The target is a bacterial DUF5619 domain-containing protein: MEVVRLRPRPAPRDQAEAQALAEAEARRRLGGEAMLLSWYDRDRDLEAPAGVSECHEAGAVPGWLDYGLHRGARLLVDVDDGRFQFLFRGG

The starting binder is a nanobody, numbered sequentially along its chain: EVQLVESGGGLVQPGGSLTLSCAASGFTSNVKFLAWYRQAPGKKRELVAYIIGDTTTGYMKSVKGRFTISRDNAKNSVYLQMNSLRAEDTAVYYCAAFDDKTLKDYWGQGTLVTVSS

Here is the predicted structure of the unmutated complex.
């Protein structure tokens, strides 16, 4: 899996702005069929899909990350030094 | 055979510092996903910090600003620098790795950290 860091200036105001940036990067690297699998918002301590961290105790990585990795994640996009993290697969 | 071996645990006074080390062996390539977990008696094991690749890190709220995860790819090792230690940090600390090619988890046997007057 590839890891990419984006450090946008100005910093994204919220998860939705960060997601738009991450999706643009995913399209560049994986093509137009890039699919968002999971994400984490550090400021709100909020993950998608919801509740995946309840099962993460069995895994060695956070639940949102475990979810995406087991579903074929190929790209992690880290936006703003870990504030927002997004997992994508290709088409 | 893949192995993770923790070291550096011990007894330390509140406000003190300690560095944990985890040596990884048996991996055929650099492991991208490394983490520290801890488990206090009678509690669930909890994620303390993780590092993905070289620079993507995350911390649980109660340790952010006090703990720092880092890695040395040449030694295939991961470290946890623990500063401003508190009694609540007393736990067995586990090094963990995830191989994204085989989808397997690997765990060390743990190292005990005791923070006590």

All structures and binding changes described here are computational predictions, and none has been confirmed by measurement.

How does mutating the binder's Ala96 to Trp affect binding? Very unfavourably: predicted binding suffers greatly. Ala96, in CDR3, rests against the target's Ala60, where there may be no room for an indole ring. The variant cannot be placed reliably on the target, so crowding is only an inference. The starting design remains the baseline, the best design so far.

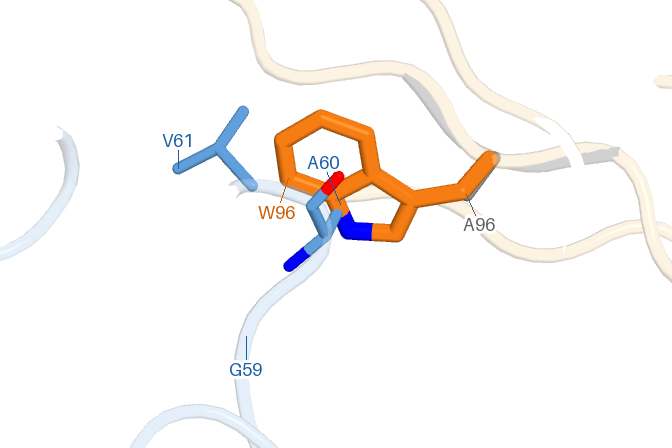
Ala96 to Trp, overlaid on the earlier pose near target Gly59, Ala60 and Val61, with the old side chain gray, the new one orange and target residues blue. These views use one predicted model apiece and draw its polar contacts as dashes; the discussion ignores those that don't recur across predictions.

Does the variant with Thr56 to Tyr and Gly58 to Asn hold the target more tightly? Seemingly yes; its predicted grip is far tighter. In CDR2, Thr56 reaches only the target's Asp78. Tyr56 still packs against and hydrogen bonds to that residue, but also lies against target Val3, Arg5 and Leu76 and bonds to Gln85. Asn58 only grazes the surface. The broad ring with its polar tip probably suits these mixed polar and nonpolar strands, though this round does not separate the mutations. Both enter the baseline.

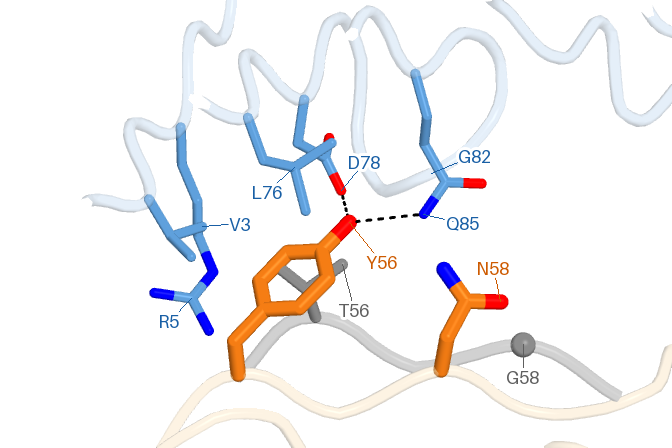
Thr56 to Tyr and Gly58 to Asn, with target Val3, Arg5, Leu76, Asp78, Gly82 and Gln85.

Does Thr55 to Val make the nanobody bind better? No, it is predicted to bind worse. The backbone of Thr55, in CDR2, hydrogen bonds to the target's Arg5. Valine merely leans on that arginine, and the binder's Tyr56 loses its own contact with it. Replacing a hydroxyl with a methyl may shift the loop enough to spoil both interactions.

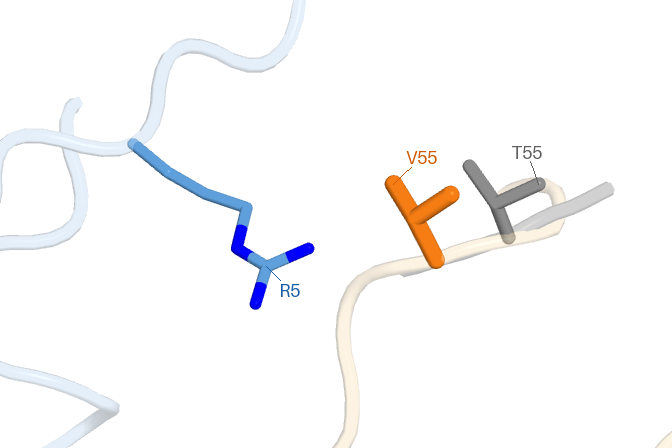
Thr55 to Val beside target Arg5.

Would the Lys32 to Leu variant bind more weakly than the baseline, or more strongly? More strongly, the prediction says. Lys32, in CDR1, hardly reaches the target's Met1, whereas leucine settles against both Met1 and Leu69. A nonpolar side chain plausibly suits these greasy partners better than a charged one. Next door, the binder's Phe33 trades those two target residues for Ala60 and Pro62. Leu32 is carried forward.

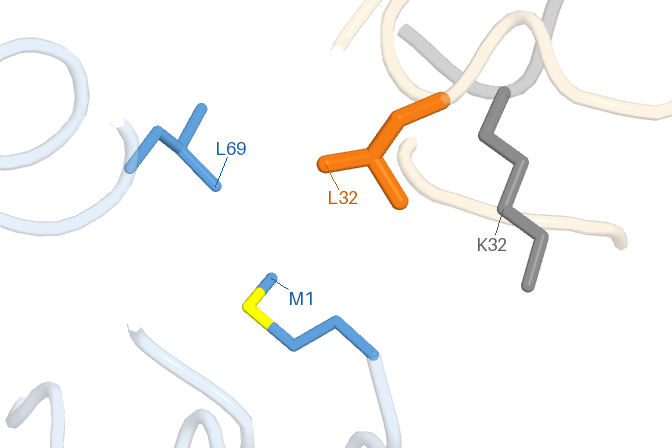
Lys32 to Leu, with target Met1 and Leu69.

Leu32 to Phe with Tyr50 to Phe: keep or toss? Toss; modelled binding worsens. Phe32 meets the same target residues as leucine, Met1 and Leu69. In CDR2, Phe50 lacks the hydroxyl that bonds to the target's Gln85 and only brushes its Trp64. The binder's Phe98 also parts from target His70. The missing hydrogen bond is a likely cost, but either mutation could be responsible.

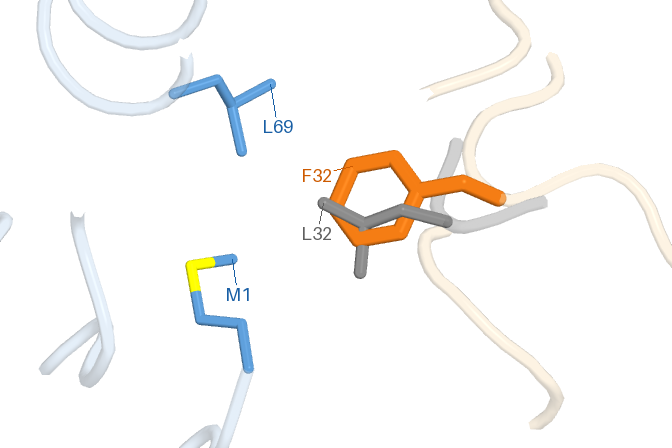
Leu32 to Phe, with target Met1 and Leu69.

True or false: the Leu32 to Ala variant and the baseline bind about equally? False; the variant is expected to bind worse. Alanine gives up the target's Met1 and Leu69 and finds no lasting partner. This suggests that leucine's advantage over lysine comes at least partly from filling that space, beyond any benefit of removing a charge.

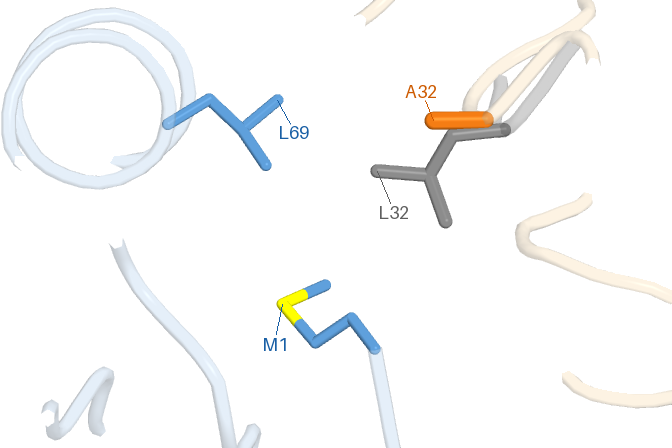
Leu32 to Ala, with target Met1 and Leu69.

What is the effect of Val31 to Phe on binding? Neutral: computed binding is essentially unaltered. Neither side chain at this CDR1 position stays in touch with the target, so the added nonpolar surface apparently has nothing to cover. The baseline keeps Val31.

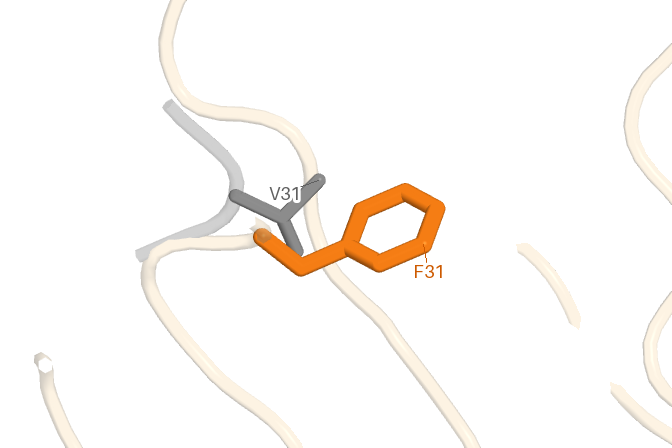
Val31 to Phe, with no target residue near enough to draw.

Does the Asp105 to Trp variant hold on more tightly? Seemingly not; its modelled grip loosens sharply. Asp105, in CDR3, fits against the target's Gly59 and Ala60 and hydrogen bonds to the Ala60 backbone. Tryptophan instead meets target Val61 and Leu69 and bonds to Asp66, while the binder's Leu32 and Phe33 both lose packing. The new contacts appear to be a poor exchange for a close polar fit to the target's loop.

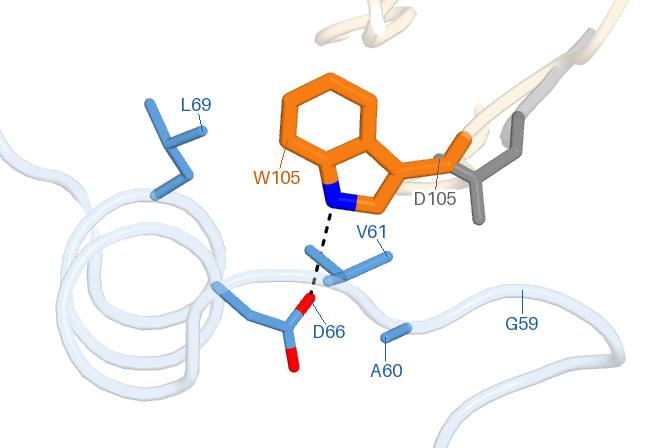
Asp105 to Trp, with target Gly59, Ala60, Val61, Asp66 and Leu69.

Do Phe33 to Tyr, Leu34 to Met and Leu103 to Phe together make the nanobody bind better? Yes, predicted binding goes up. In CDR1, Tyr33 preserves the ring's contacts with target Ala60, Val61, Pro62 and Leu65 and adds a hydrogen bond to the Ala60 backbone. Binder position 34 has no stable target partner before or after, and Phe103, in CDR3, rests on the target's His70 as leucine does. The new hydroxyl is the most visible explanation, although it is not tested alone. All three mutations join the baseline.

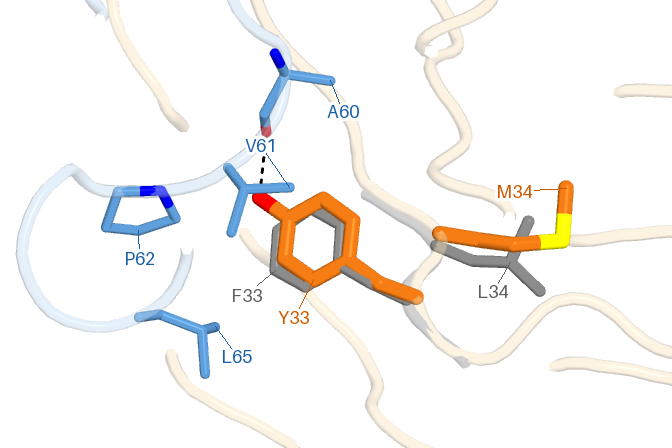
Phe33 to Tyr and Leu34 to Met, with target Ala60, Val61, Pro62 and Leu65.

Would a variant with Tyr33 to Val, Tyr56 to Asp and Phe103 to Leu bind more weakly or more strongly? Far more weakly, by prediction. Of the ring's target partners, Val33 retains only Val61. Asp56 loses target Arg5 and Leu76 and puts a negative charge beside the target's Asp78, while Leu103 still reaches its His70. Lost aromatic packing and charge repulsion probably both contribute, in unknown shares.

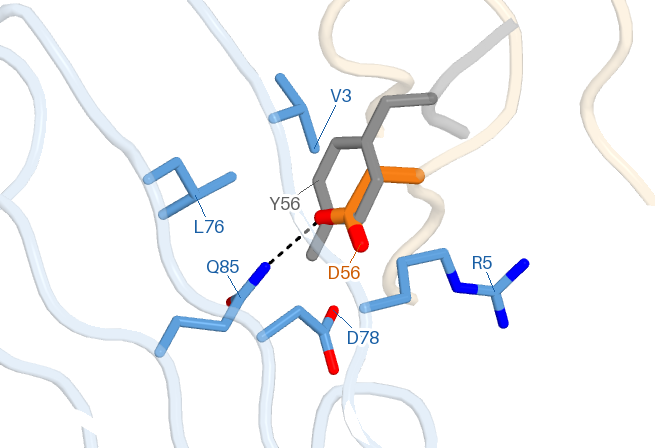
Tyr56 to Asp, with target Val3, Arg5, Leu76, Asp78 and Gln85.

Tyr56 to Thr, Ala97 to Trp and Phe98 to His: keep or toss? Toss; binding is expected to worsen. Thr56 falls back to the target's Asp78 alone. In CDR3, Trp97 makes no lasting contact, and His98 keeps target Val61 but lets go of the helix residues Leu69 and His70. Thinner coverage of both strands and helix could explain the decline, though no single mutation can be blamed.

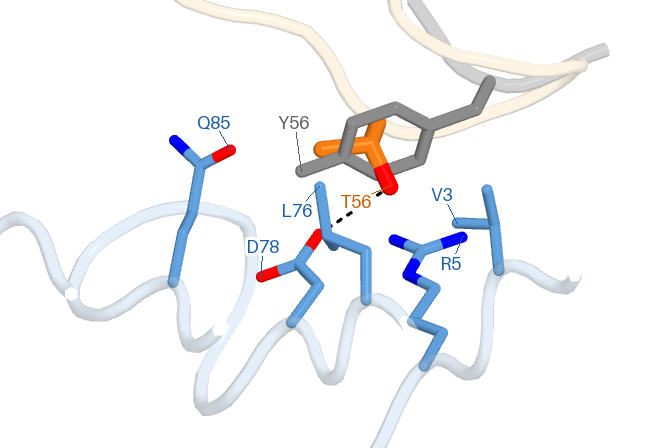
Tyr56 to Thr, with target Val3, Arg5, Leu76, Asp78 and Gln85.

True or false: a variant with Tyr50 to Asn and Thr57 to Glu binds about as well as the baseline? False; its computed binding is worse. The shorter Asn50 loses the hydrogen bond to target Gln85, and the binder's Leu47 comes off target Pro62. The binder's Asn58 picks up a bond to Gln85, apparently without making up the difference. Glu57, in CDR2, only skims the target's Arg5, as threonine does, so the opposite charges yield no salt bridge.

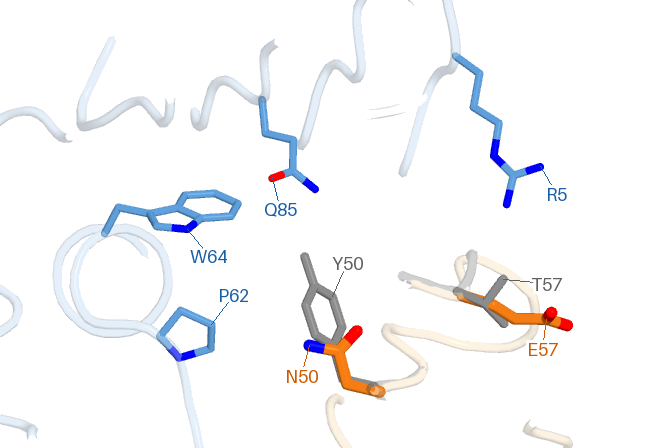
Tyr50 to Asn and Thr57 to Glu, with target Arg5, Pro62, Trp64 and Gln85.

How do Val31 to Phe, Tyr56 to Leu and Phe98 to Leu affect binding? Unfavourably: modelled binding suffers badly. Phe31 again stays clear of the target and is neutral in an earlier round, so suspicion falls on the leucines. Leu56 touches target Leu76 and Asp78 but loses Val3, Arg5 and the tyrosine's hydrogen bonds. Leu98 holds only the target's Val61. Being nonpolar seems insufficient without the reach of the rings.

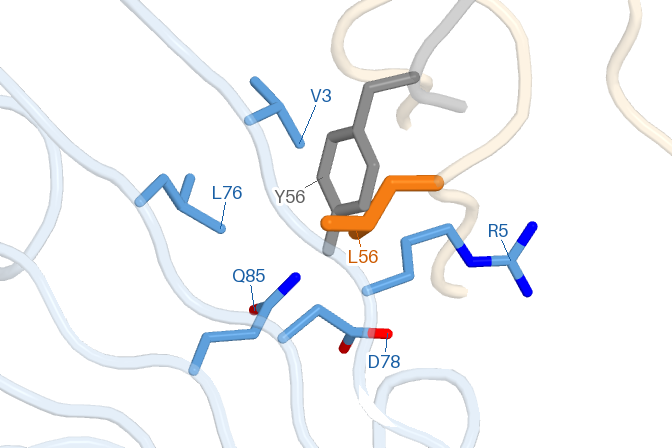
Tyr56 to Leu, with target Val3, Arg5, Leu76, Asp78 and Gln85.

Does the Ile52 to Tyr variant grip the target more tightly? Seemingly not; its predicted hold is much looser. Ile52, in CDR2, sits against the target's Met1 and Leu65. Tyrosine leaves Leu65 for target Val3 and bonds to the Met1 backbone, while the binder's Leu32 loses target Leu69. The larger ring may disturb packing on the helix that is worth more than the added hydrogen bond.

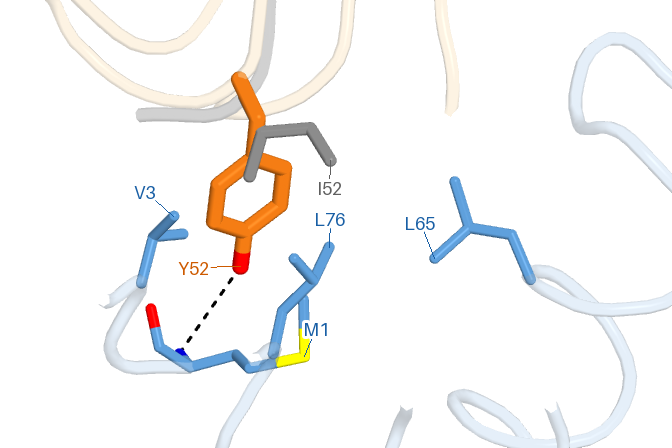
Ile52 to Tyr, with target Met1, Val3, Leu65 and Leu76.

Do Tyr50 to Phe and Phe98 to Pro improve binding? No, computed binding is far worse. Phe50 again forfeits the hydrogen bond to target Gln85, and Pro98 keeps the target's Val61 but not its Leu69 or His70. Proline also restricts the backbone and might reshape CDR3. The two effects cannot be separated here.

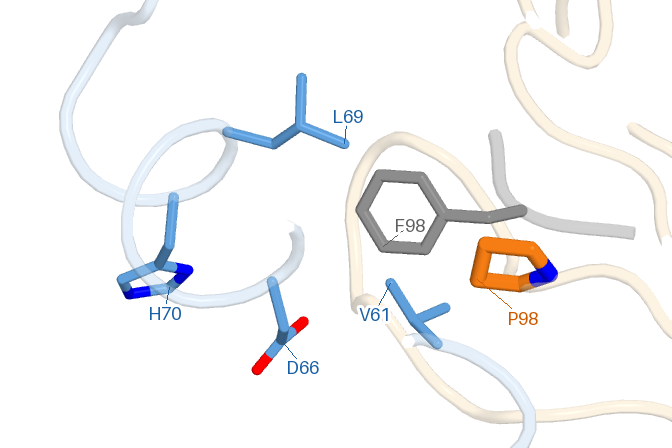
Phe98 to Pro, with target Val61, Asp66, Leu69 and His70.

Would the Thr57 to Trp variant be a weaker or a stronger binder than the baseline? Weaker, according to the prediction. Both side chains only graze the target's Arg5, so their own contacts do not explain it. The cost may be indirect, since the binder's Tyr50, Tyr56 and Phe98 lose contacts with target Gln85, Arg5 and His70, respectively.

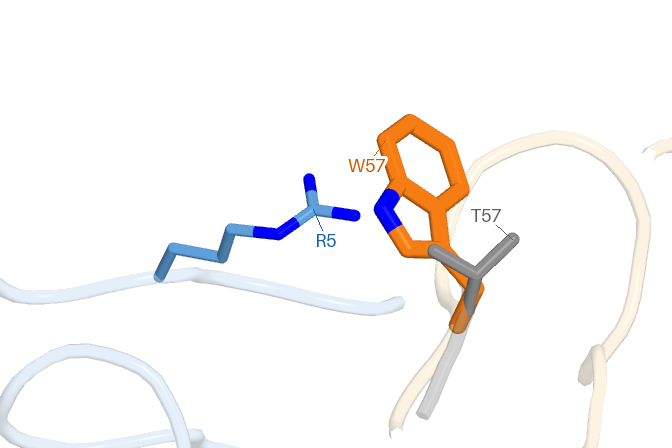
Thr57 to Trp beside target Arg5.

Tyr50 to Asp with Thr57 to Gly: keep or toss? Toss; predicted binding falls steeply. Asp50 loses the bond to target Gln85, and Gly57 has no stable target contact. The binder's Leu47 leaves target Pro62, and its Tyr56 slips off target Val3 and Leu76. Removing a ring while adding a flexible glycine may unsettle CDR2 as a whole.

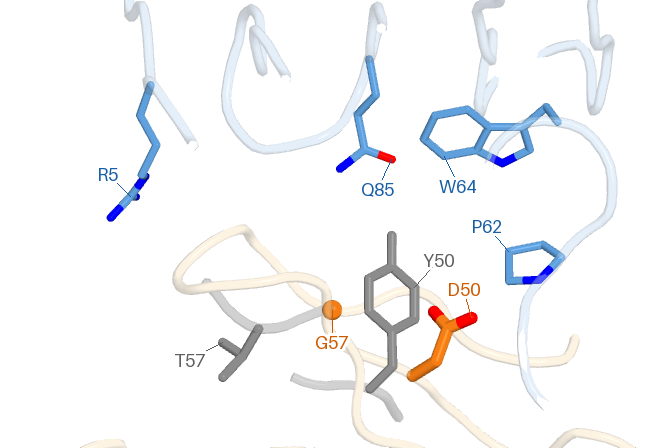
Tyr50 to Asp and Thr57 to Gly, with target Arg5, Pro62, Trp64 and Gln85.

The best design overall carries Lys32 to Leu, Phe33 to Tyr, Leu34 to Met, Thr56 to Tyr, Gly58 to Asn and Leu103 to Phe. Its interface is modelled with confidence, and it is predicted to bind far better than the starting nanobody.

Its sequence is: EVQLVESGGGLVQPGGSLTLSCAASGFTSNVLYMAWYRQAPGKKRELVAYIIGDTYTNYMKSVKGRFTISRDNAKNSVYLQMNSLRAEDTAVYYCAAFDDKTFKDYWGQGTLVTVSS

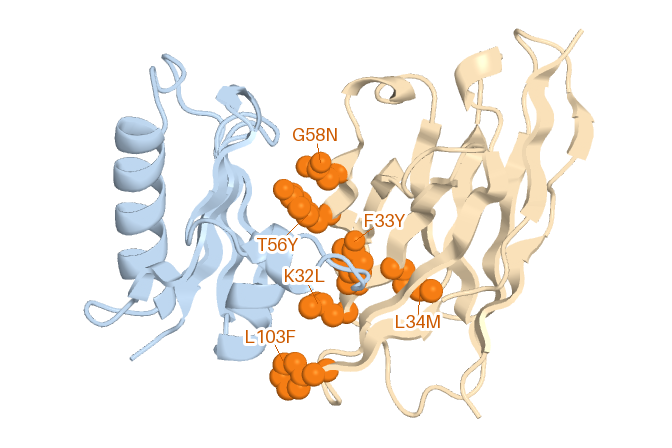
The whole final complex, with the target pale blue, the binder pale orange and side chains that differ from the start as orange spheres.

What, then, does this target want from a binder? Along the target's loop from Gly59 to Pro62, the predictions favour close packing and hydrogen bonds to the Ala60 backbone. The binder's Tyr33 and Asp105 supply both, supported by framework Tyr37, Leu47 and Trp107, with a small alanine retained at 96. Against the target's strands, they favour tyrosine at binder position 56, which combines broad packing with bonds to target Asp78 and Gln85. Tyr50 also appears worth keeping for its bond to Gln85. Around the target's Met1 and its helix residues Leu65, Leu69 and His70, they favour medium aliphatic side chains at binder positions 32 and 52 and phenylalanine at 98. The evidence for positions 33, 50, 56 and 98 comes only from combined mutations.

The predictions disfavour tryptophan at binder positions 57, 96 and 105, tyrosine at 52, alanine at 32 and valine at 55. Variants that shrink the interface rings also fare poorly, including one that sets an acid beside the target's Asp78. Extra size appears to help when it adds contacts while leaving the hold on the target's loop and helix largely intact.